Engineer: The starting design is an antibody Fv against a Gcp-like domain-containing protein from Candidatus Woykebacteria.

Target: MKLLIDTREAKVAKITVFKDRKTIAEVVGTSPLITIEKALNKLKLKLTDLDEIDYEKGPGSFTGLKVGAAISNTLNWLLKGKNKFEEPTYE

Starting design: VH: QVQLQESGGGLVNLGGSMTLSCVASGFDTVEFIDSWVRQTPEKTLELVAAIYDPLGVIYYPDTLKGRVTISRDNAKKTLYLQMSSLNFEDTALYYCARLKIQNLNFAYWGQGTTVTVSS VL: DIELTQSPPSLPVSLGDQVSISCRSSQSLVRDNGDTSLHWYLQKPGQSPKLVIYKASNRASGVPDRFSGSGSGTDFTLKISRVAAEDLGLYFCSQLTKDQLTFGSGTKLEIK

Modelled complex:
Amino acid sequence: MKLLIDTREAKVAKITVFKDRKTIAEVVGTSPLITIEKALNKLKLKLTDLDEIDYEKGPGSFTGLKVGAAISNTLNWLLKGKNKFEEPTYE
Amino acid sequence: QVQLQESGGGLVNLGGSMTLSCVASGFDTVEFIDSWVRQTPEKTLELVAAIYDPLGVIYYPDTLKGRVTISRDNAKKTLYLQMSSLNFEDTALYYCARLKIQNLNFAYWGQGTTVTVSS
Amino acid sequence: DIELTQSPPSLPVSLGDQVSISCRSSQSLVRDNGDTSLHWYLQKPGQSPKLVIYKASNRASGVPDRFSGSGSGTDFTLKISRVAAEDLGLYFCSQLTKDQLTFGSGTKLEIK
Repeated sequence: MKLLIDTREAKVAKITVFKDRKTIAEVVGTSPLITIEKALNKLKLKLTDLDEIDYEKGPGSFTGLKVGAAISNTLNWLLKGKNKFEEPTYE
Repeated sequence: QVQLQESGGGLVNLGGSMTLSCVASGFDTVEFIDSWVRQTPEKTLELVAAIYDPLGVIYYPDTLKGRVTISRDNAKKTLYLQMSSLNFEDTALYYCARLKIQNLNFAYWGQGTTVTVSS
Repeated sequence: DIELTQSPPSLPVSLGDQVSISCRSSQSLVRDNGDTSLHWYLQKPGQSPKLVIYKASNRASGVPDRFSGSGSGTDFTLKISRVAAEDLGLYFCSQLTKDQLTFGSGTKLEIK
């Protein structure tokens, strides 16, 4: 599953979630972080259920694009550092 | 008026376990990642664990995976660090600290609680 | 892993001196959005660290204008134009651009 952060328009955050290239949720708000939380809660997903987090790169608001990029990068860092709960393989 | 107050430090036996607590006051967590950072006797700073509770994401450094658990009780506004299989390298001053999610800078730090591992 | 090497490890000064503290990264710290994730902290004696400079060159709230940060890519400098007594302590840089959040080795600013 993929989450796309669209902050190209100032003070607008559009969050889209895709499964197999198909839109399964789209939520609009003013705060990107709150809107991401709403989108994931609507689908009963955690961030760790996502395979990819990306952001819209433009054209658009300079401040909005910077915010979207920063949040995308931070969430990708958090996902890379997540401990995976792997069931032990017993012999 | 943000305040972070750690507790639960002290003397612990080699191979033992310990739980640290951090009570936060004065603000909402949506813009901050909660973390534990330790300072060794040599003054080296190390990230121990981080949690971004609104999205349910937890980060551990590779060197500490399997021995530490970070958790949060939102009703008590309390962050926890559980550590197990303690060794001498875990002797440090432990801070709770808040990382601003957009810039990834530590904006707020507590006063620290000392953990001393002895034989 | 990205290593941050600070120099010098100890810097004896007189009050009023101009000083520079270096932080060198083993890899570029420029993020995809062009921002630099290099931050500076001061830990005064007996206190917790406090943010001084964020994103290489931006002063944190309440930080005097005698502090400045510069640099890009792998080489970063914190300058203090007129050292005051309240500037003494242990300075750390930090970074997060890839997989790990790491701190520099530290520079102690102290009276000679």

How does it sit?

Analyst: Mostly against helices. Heavy-chain loops cover target L33, T74 and L78, both chains surround target W77, and the light chain reaches target A69 and N73. Numbering is sequential along each chain. All structures and binding changes here are computed, not measured in the lab.

Engineer: Heavy-chain L55 rests on target I36, E37, L47 and L75, and light-chain R31 on target N73. How does heavy-chain L55R + light-chain R31T compare with the start?

Analyst: Predicted binding is about the same. In a shifted pose, the arginine forms a salt bridge with target E37 and a hydrogen bond to N41, while the threonine only grazes N73. These polar gains may offset lost hydrophobic contact.

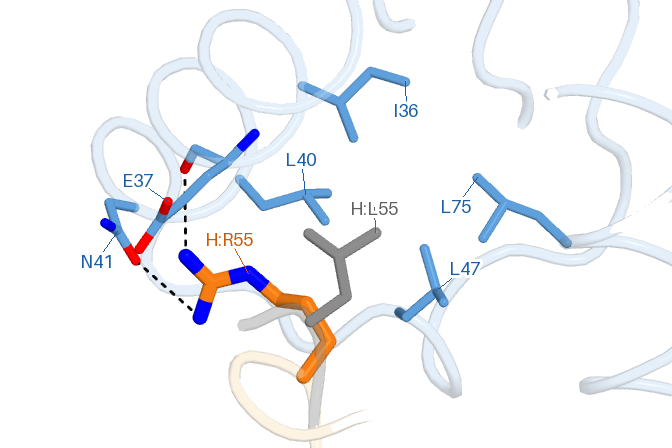
Heavy-chain L55R near target I36, E37, N41 and L47, with the old side chain gray, the new one orange and target residues blue. Only one of the repeated predictions is pictured each time, with dashes for its possible hydrogen bonds; only those that persist from model to model count as bonds in the text.

Engineer: Heavy-chain I101 contacts target L33 and T74, light-chain R31 meets target N73, and light-chain D35 grazes target K66. Should I expect heavy-chain I101H + light-chain R31A + D35N to change binding?

Analyst: Yes, for the worse, and the prediction yields no reliable pose. Polar histidine may suit that hydrophobic patch poorly, but the three mutations can't be separated.

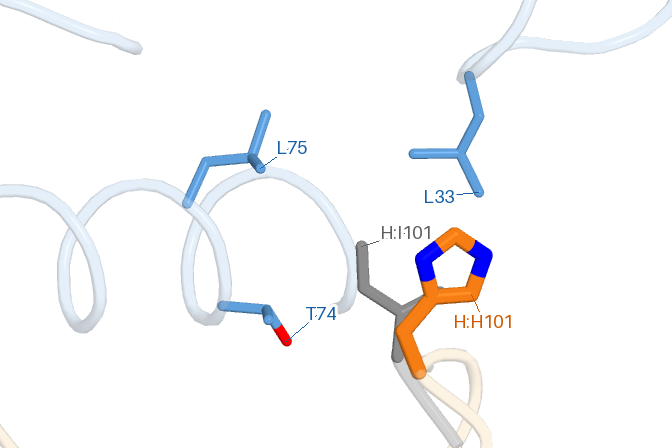
Heavy-chain I101H, overlaid on the earlier pose, near target L33, T74 and L75.

Engineer: Heavy-chain Y52 lies against target L33 and L78. Should I worry about Y52S?

Analyst: Yes, binding is predicted to worsen, with no dependable placement. Serine is probably too small and polar to cover two leucines as the ring does.

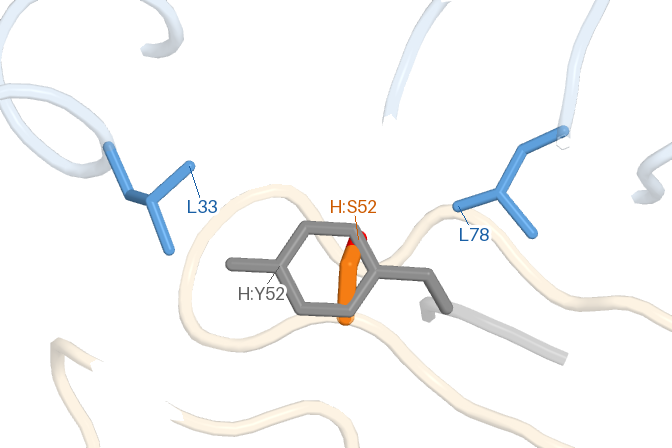
Heavy-chain Y52S beside target L33 and L78.

Engineer: Heavy-chain Y59 contacts target W77 and G81. What happens with Y59E?

Analyst: Predicted binding goes down, and the pose becomes uncertain. A charged carboxylate is likely a poor substitute for an aromatic ring against tryptophan.

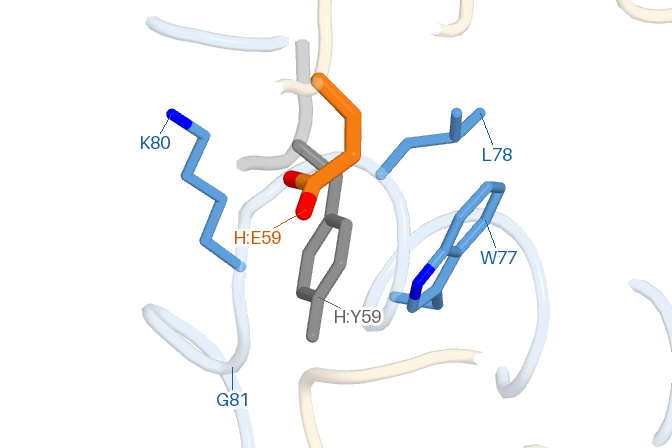
Heavy-chain Y59E near target W77 and G81.

Engineer: Heavy-chain L104 touches target T74 and W77, light-chain K98 grazes target W77, and light-chain A60 has no steady contact. Does heavy-chain L104H + light-chain A60Y + K98P stick better?

Analyst: Yes, predicted binding improves greatly, making this the current lead. The pose shifts: the histidine meets target A70, the proline meets N73 and N76, and heavy-chain I101 and Q102 reach target I71. The tyrosine makes no steady contact. Proline may stiffen its loop in a useful shape, though no mutation can take sole credit.

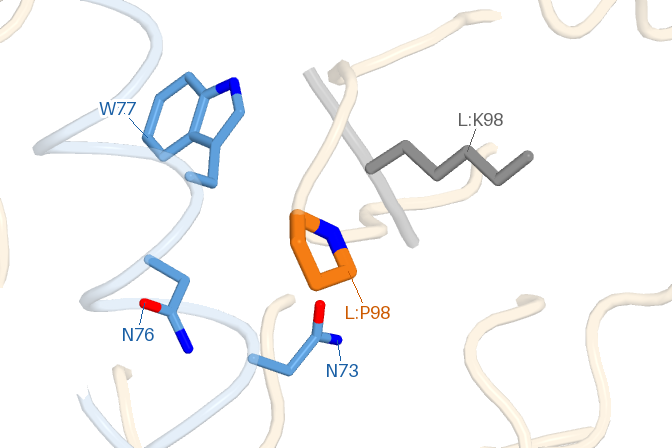
Light-chain K98P near target N73, N76 and W77, with the old binder overlaid on the new pose.

Engineer: Light-chain T97 just brushes target N73 and W77. Describe how T97V binds compared with the current lead.

Analyst: Much more weakly, in the prediction. Valine makes no steady contact, the pose shifts, and light-chain L96 and P98 lose contact with target N73 and N76, respectively, though polar bonds appear elsewhere. The two side chains are similar in size, so threonine's hydroxyl may help organize the loop.

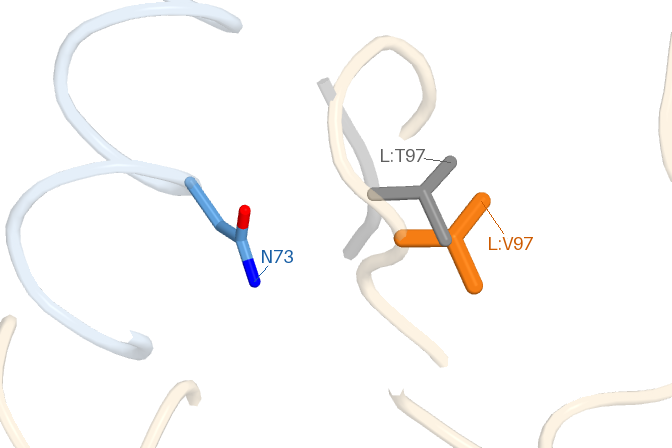
Light-chain T97V near target N73.

Engineer: Light-chain G34 grazes target K66. Should I expect G34S to leave binding intact or change it?

Analyst: Change it, for the better by the prediction, so it joins the current lead. Serine hydrogen-bonds to target N73, while light-chain L96 lets go of that residue. A small polar side chain plausibly suits the asparagine, and replacing glycine may steady the loop.

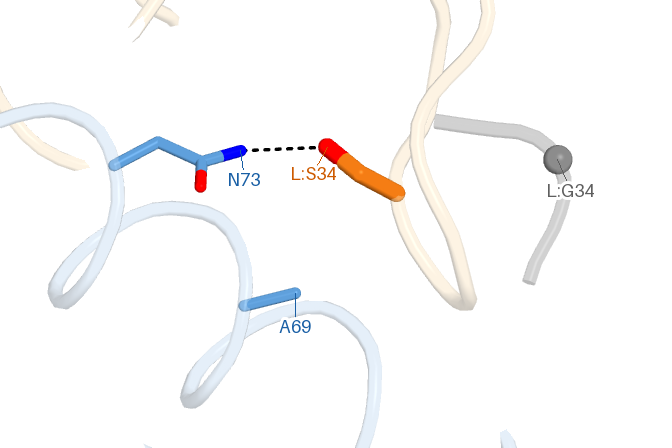
Light-chain G34S near target A69 and N73, with the old binder overlaid on the new pose.

Engineer: Heavy-chain I101 now covers target L33, I71 and T74, and light-chain L96 touches target W77. Could heavy-chain I101G + light-chain L96S wreck binding?

Analyst: Yes, predicted binding falls sharply, and the pose is different. Glycine only skims target N73 and T74, and the serine's backbone hydrogen-bonds to W77. Removing two hydrophobic side chains probably costs too much buried surface.

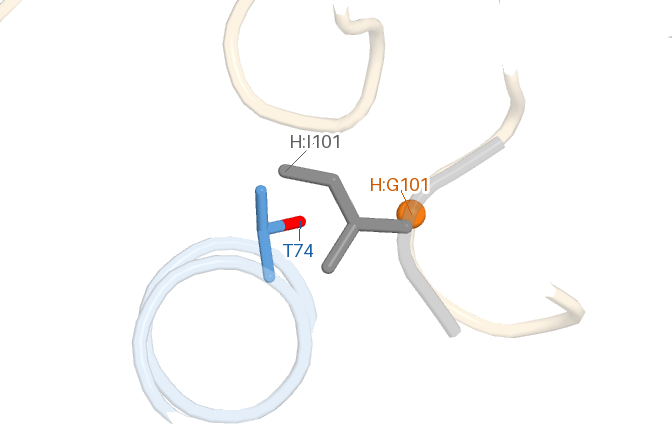
Heavy-chain I101G near target T74, with the old binder overlaid on the new pose.

Engineer: Heavy-chain Q102 rests on target I71, and light-chain D99 forms a salt bridge with target K80. What happens with heavy-chain Q102I + light-chain D99L?

Analyst: Predicted binding stays put. Isoleucine keeps the contact with target I71, and leucine lies against K80. Either the salt bridge matters little or the changes offset each other.

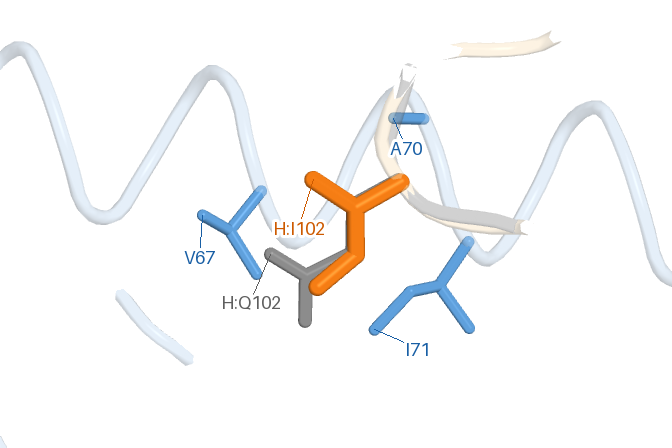
Heavy-chain Q102I near target V67, A70 and I71.

Engineer: Heavy-chain A50 brushes target W77. Light-chain N33 contacts target Y55 and K57, hydrogen-bonding to the latter's backbone. Does heavy-chain A50L + light-chain N33D improve binding?

Analyst: No, predicted binding is far worse, without a credible pose. Leucine may crowd the tryptophan, or aspartate may miss the hydrogen-bond donor that asparagine supplies.

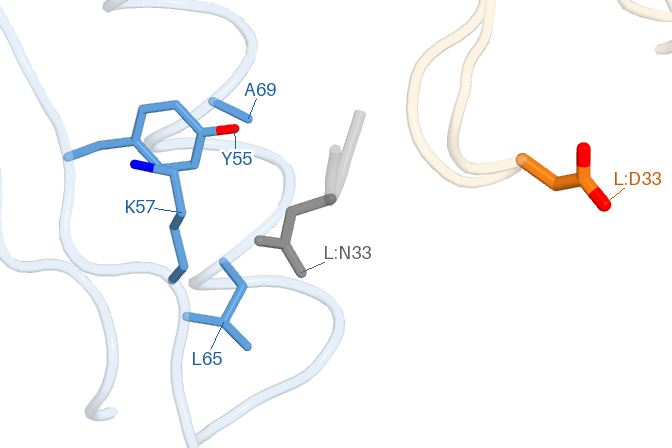
Light-chain N33D, overlaid on the earlier pose, near target Y55, K57 and L65.

Engineer: Heavy-chain L99 touches target W77, and heavy-chain Q102 touches target I71. How does L99F + Q102L compare with the current lead?

Analyst: It is predicted to bind more tightly, and both mutations carry forward. Leucine stays on target I71, while phenylalanine merely grazes T74. A hydrophobic partner should suit I71, yet the variant with isoleucine there brought no gain, so the contacts leave this improvement unexplained.

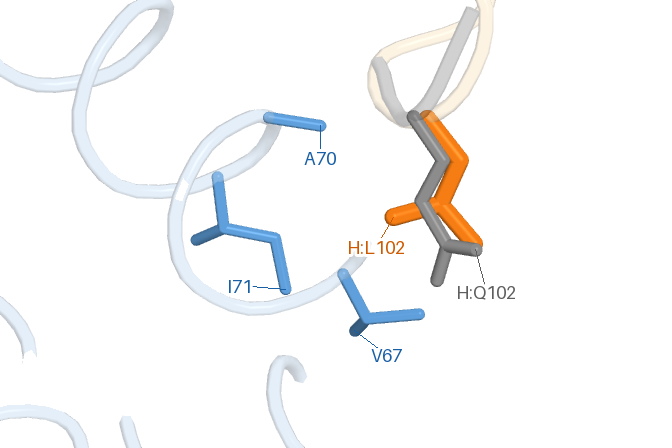
Heavy-chain Q102L near target V67, A70 and I71.

Engineer: Heavy-chain I101 sits on target L33, I71 and T74. Light-chain N33 hydrogen-bonds to target Y55 and K57, and light-chain D35 pairs with target K66. Should I expect heavy-chain I101N + light-chain N33I + D35Q to change binding?

Analyst: Yes, it is predicted to get much worse, and no trustworthy pose emerges. The variant puts an amide on a hydrophobic patch, removes a hydrogen-bonding side chain and neutralizes a salt-bridge partner. Any of these could contribute.

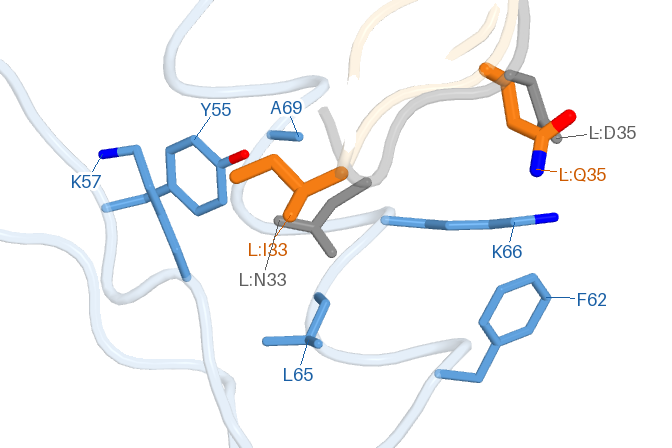
Light-chain N33I + D35Q, overlaid on the earlier pose, near target Y55, K57, L65 and K66.

Engineer: Heavy-chain P54 grazes target E37, heavy-chain H104 hydrogen-bonds to target A70 and T74, and light-chain D99 pairs with target K80. Should heavy-chain P54L + H104Q + light-chain D99G worry me?

Analyst: No, predicted binding is roughly unchanged. Glutamine touches target A70 without those hydrogen bonds, and the salt bridge goes. Leucine reaches target L33 and E37, and heavy-chain Y52 settles against L33, L75 and L78, which may compensate.

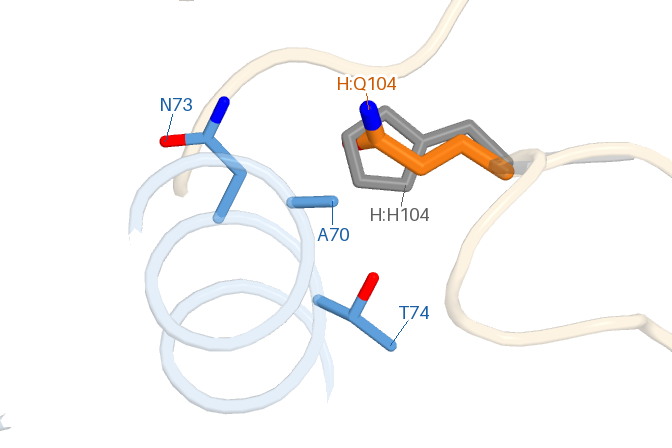
Heavy-chain H104Q near target A70, N73 and T74.

Engineer: Starting from those same contacts at heavy-chain P54 and light-chain D99, and with heavy-chain I101 on target L33, I71 and T74, what happens with heavy-chain P54E + I101F + light-chain D99H?

Analyst: Predicted binding goes down. Phenylalanine keeps isoleucine's contacts and adds target L75, but heavy-chain L55 loses that residue. The glutamate sits near like-charged target E37, and histidine only skims W77 and K80. Crowding or repulsion could be responsible.

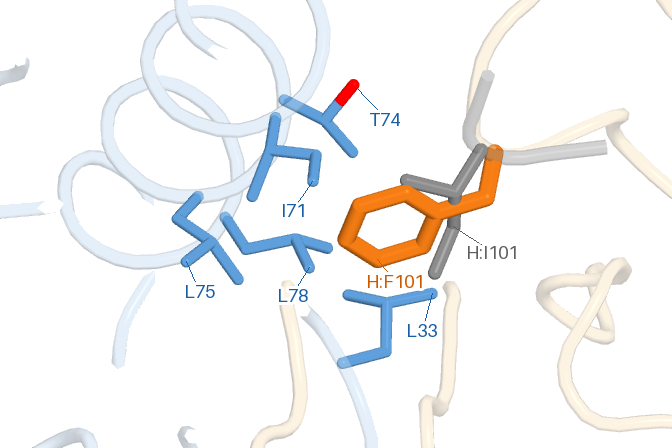
Heavy-chain I101F near target L33, I71, T74 and L75.

Engineer: Heavy-chain P54 brushes target E37, while heavy-chain I101 and L102 share target I71. Does P54K + I101T + L102P stick better?

Analyst: No, predicted binding is much worse. Threonine retains only target T74, proline hardly reaches A70 and I71, and lysine forms no salt bridge with E37. Lost hydrophobic coverage is a likely cause, and proline may also distort the loop.

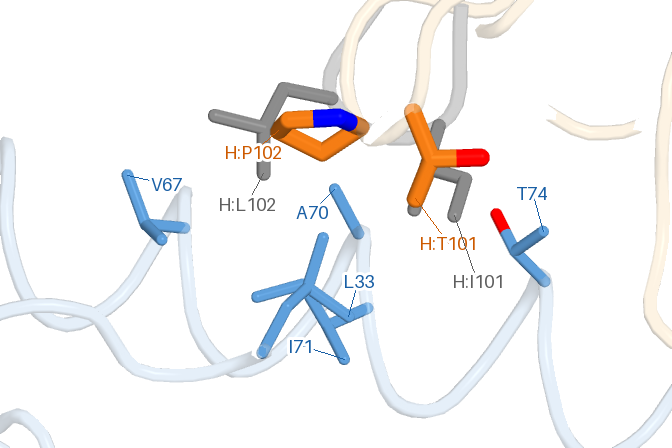
Heavy-chain I101T + L102P near target L33, A70, I71 and T74.

Engineer: Light-chain D99 has its salt bridge to target K80. Describe how D99S alone compares with the current lead.

Analyst: It is predicted to bind about equally. Serine only brushes target W77 and K80, so the salt bridge appears dispensable, perhaps because water competes well for those charges.

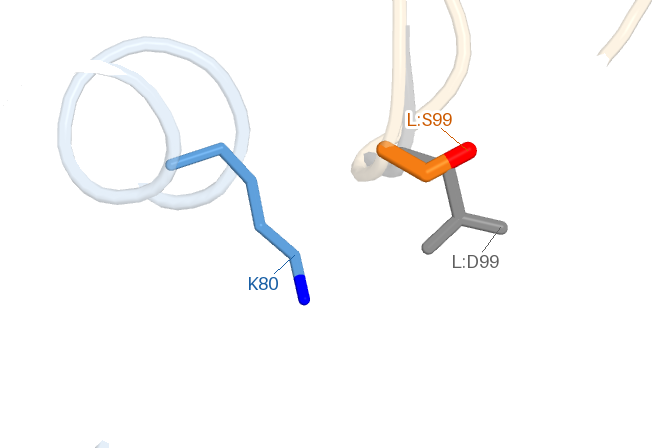
Light-chain D99S beside target K80.

Engineer: Heavy-chain I58 has no steady target contact. Should I expect I58W to leave binding intact or change it?

Analyst: Leave it intact, by the prediction. Tryptophan reaches target K82, while heavy-chain I101 loses its backbone hydrogen bond to target T74. The new contact may be too peripheral to add much.

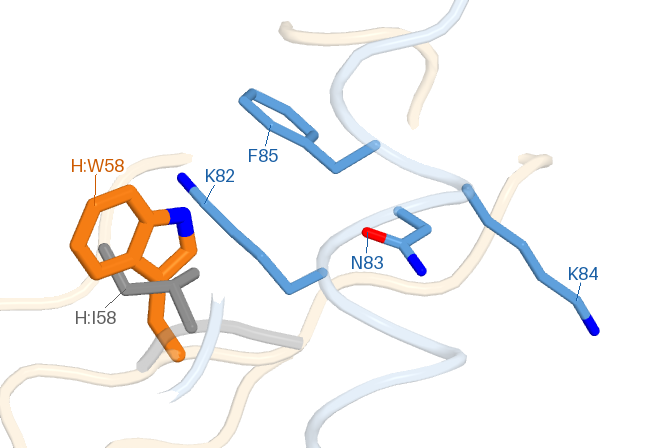
Heavy-chain I58W near target K82, N83, K84 and F85.

Engineer: Which design comes out best overall?

Analyst: The one carrying heavy-chain L99F + Q102L + L104H and light-chain G34S + A60Y + K98P. Its predicted binding is far better than the start's, with a confidently modelled interface.

Final design: VH: QVQLQESGGGLVNLGGSMTLSCVASGFDTVEFIDSWVRQTPEKTLELVAAIYDPLGVIYYPDTLKGRVTISRDNAKKTLYLQMSSLNFEDTALYYCARFKILNHNFAYWGQGTTVTVSS VL: DIELTQSPPSLPVSLGDQVSISCRSSQSLVRDNSDTSLHWYLQKPGQSPKLVIYKASNRYSGVPDRFSGSGSGTDFTLKISRVAAEDLGLYFCSQLTPDQLTFGSGTKLEIK

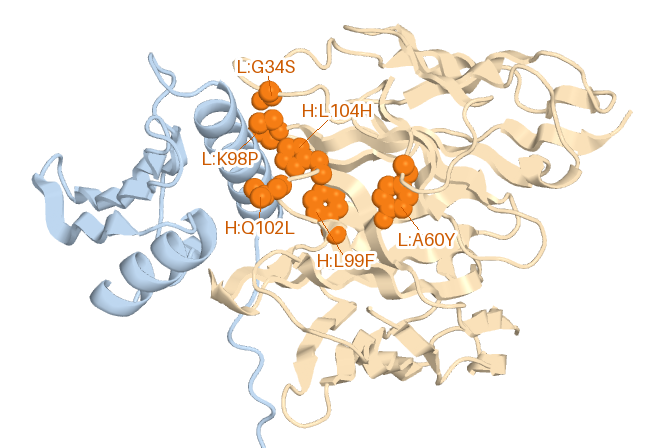
The final complex, with the target pale blue, the binder pale orange and side chains that differ from the start as orange spheres.

Engineer: What does this target want from a binder?

Analyst: The predictions favor hydrophobic coverage of the helices. Heavy-chain I101 and L102 cover target I71, with I101 also on L33 and T74. Every variant replacing I101 fares worse, though each carries other mutations. Heavy-chain L47 and Y59 and light-chain L96 and L101 surround target W77, and heavy-chain I33 and V57 cover target L78.

Beside these, they favor well-placed polar groups: light-chain N33 at target Y55 and K57, D35 at target K66, and serine at light-chain 34, though its bond to target N73 doesn't persist in the final model. Heavy-chain H104 and light-chain P98 arrive together in the large gain and are worth keeping.

They argue against shrinking heavy-chain Y52, putting a negative charge at heavy-chain 59, or losing the hydroxyl of light-chain T97. Light-chain 99 and heavy-chain 58 look tolerant, and an extra contact or salt bridge does not by itself mean better predicted binding.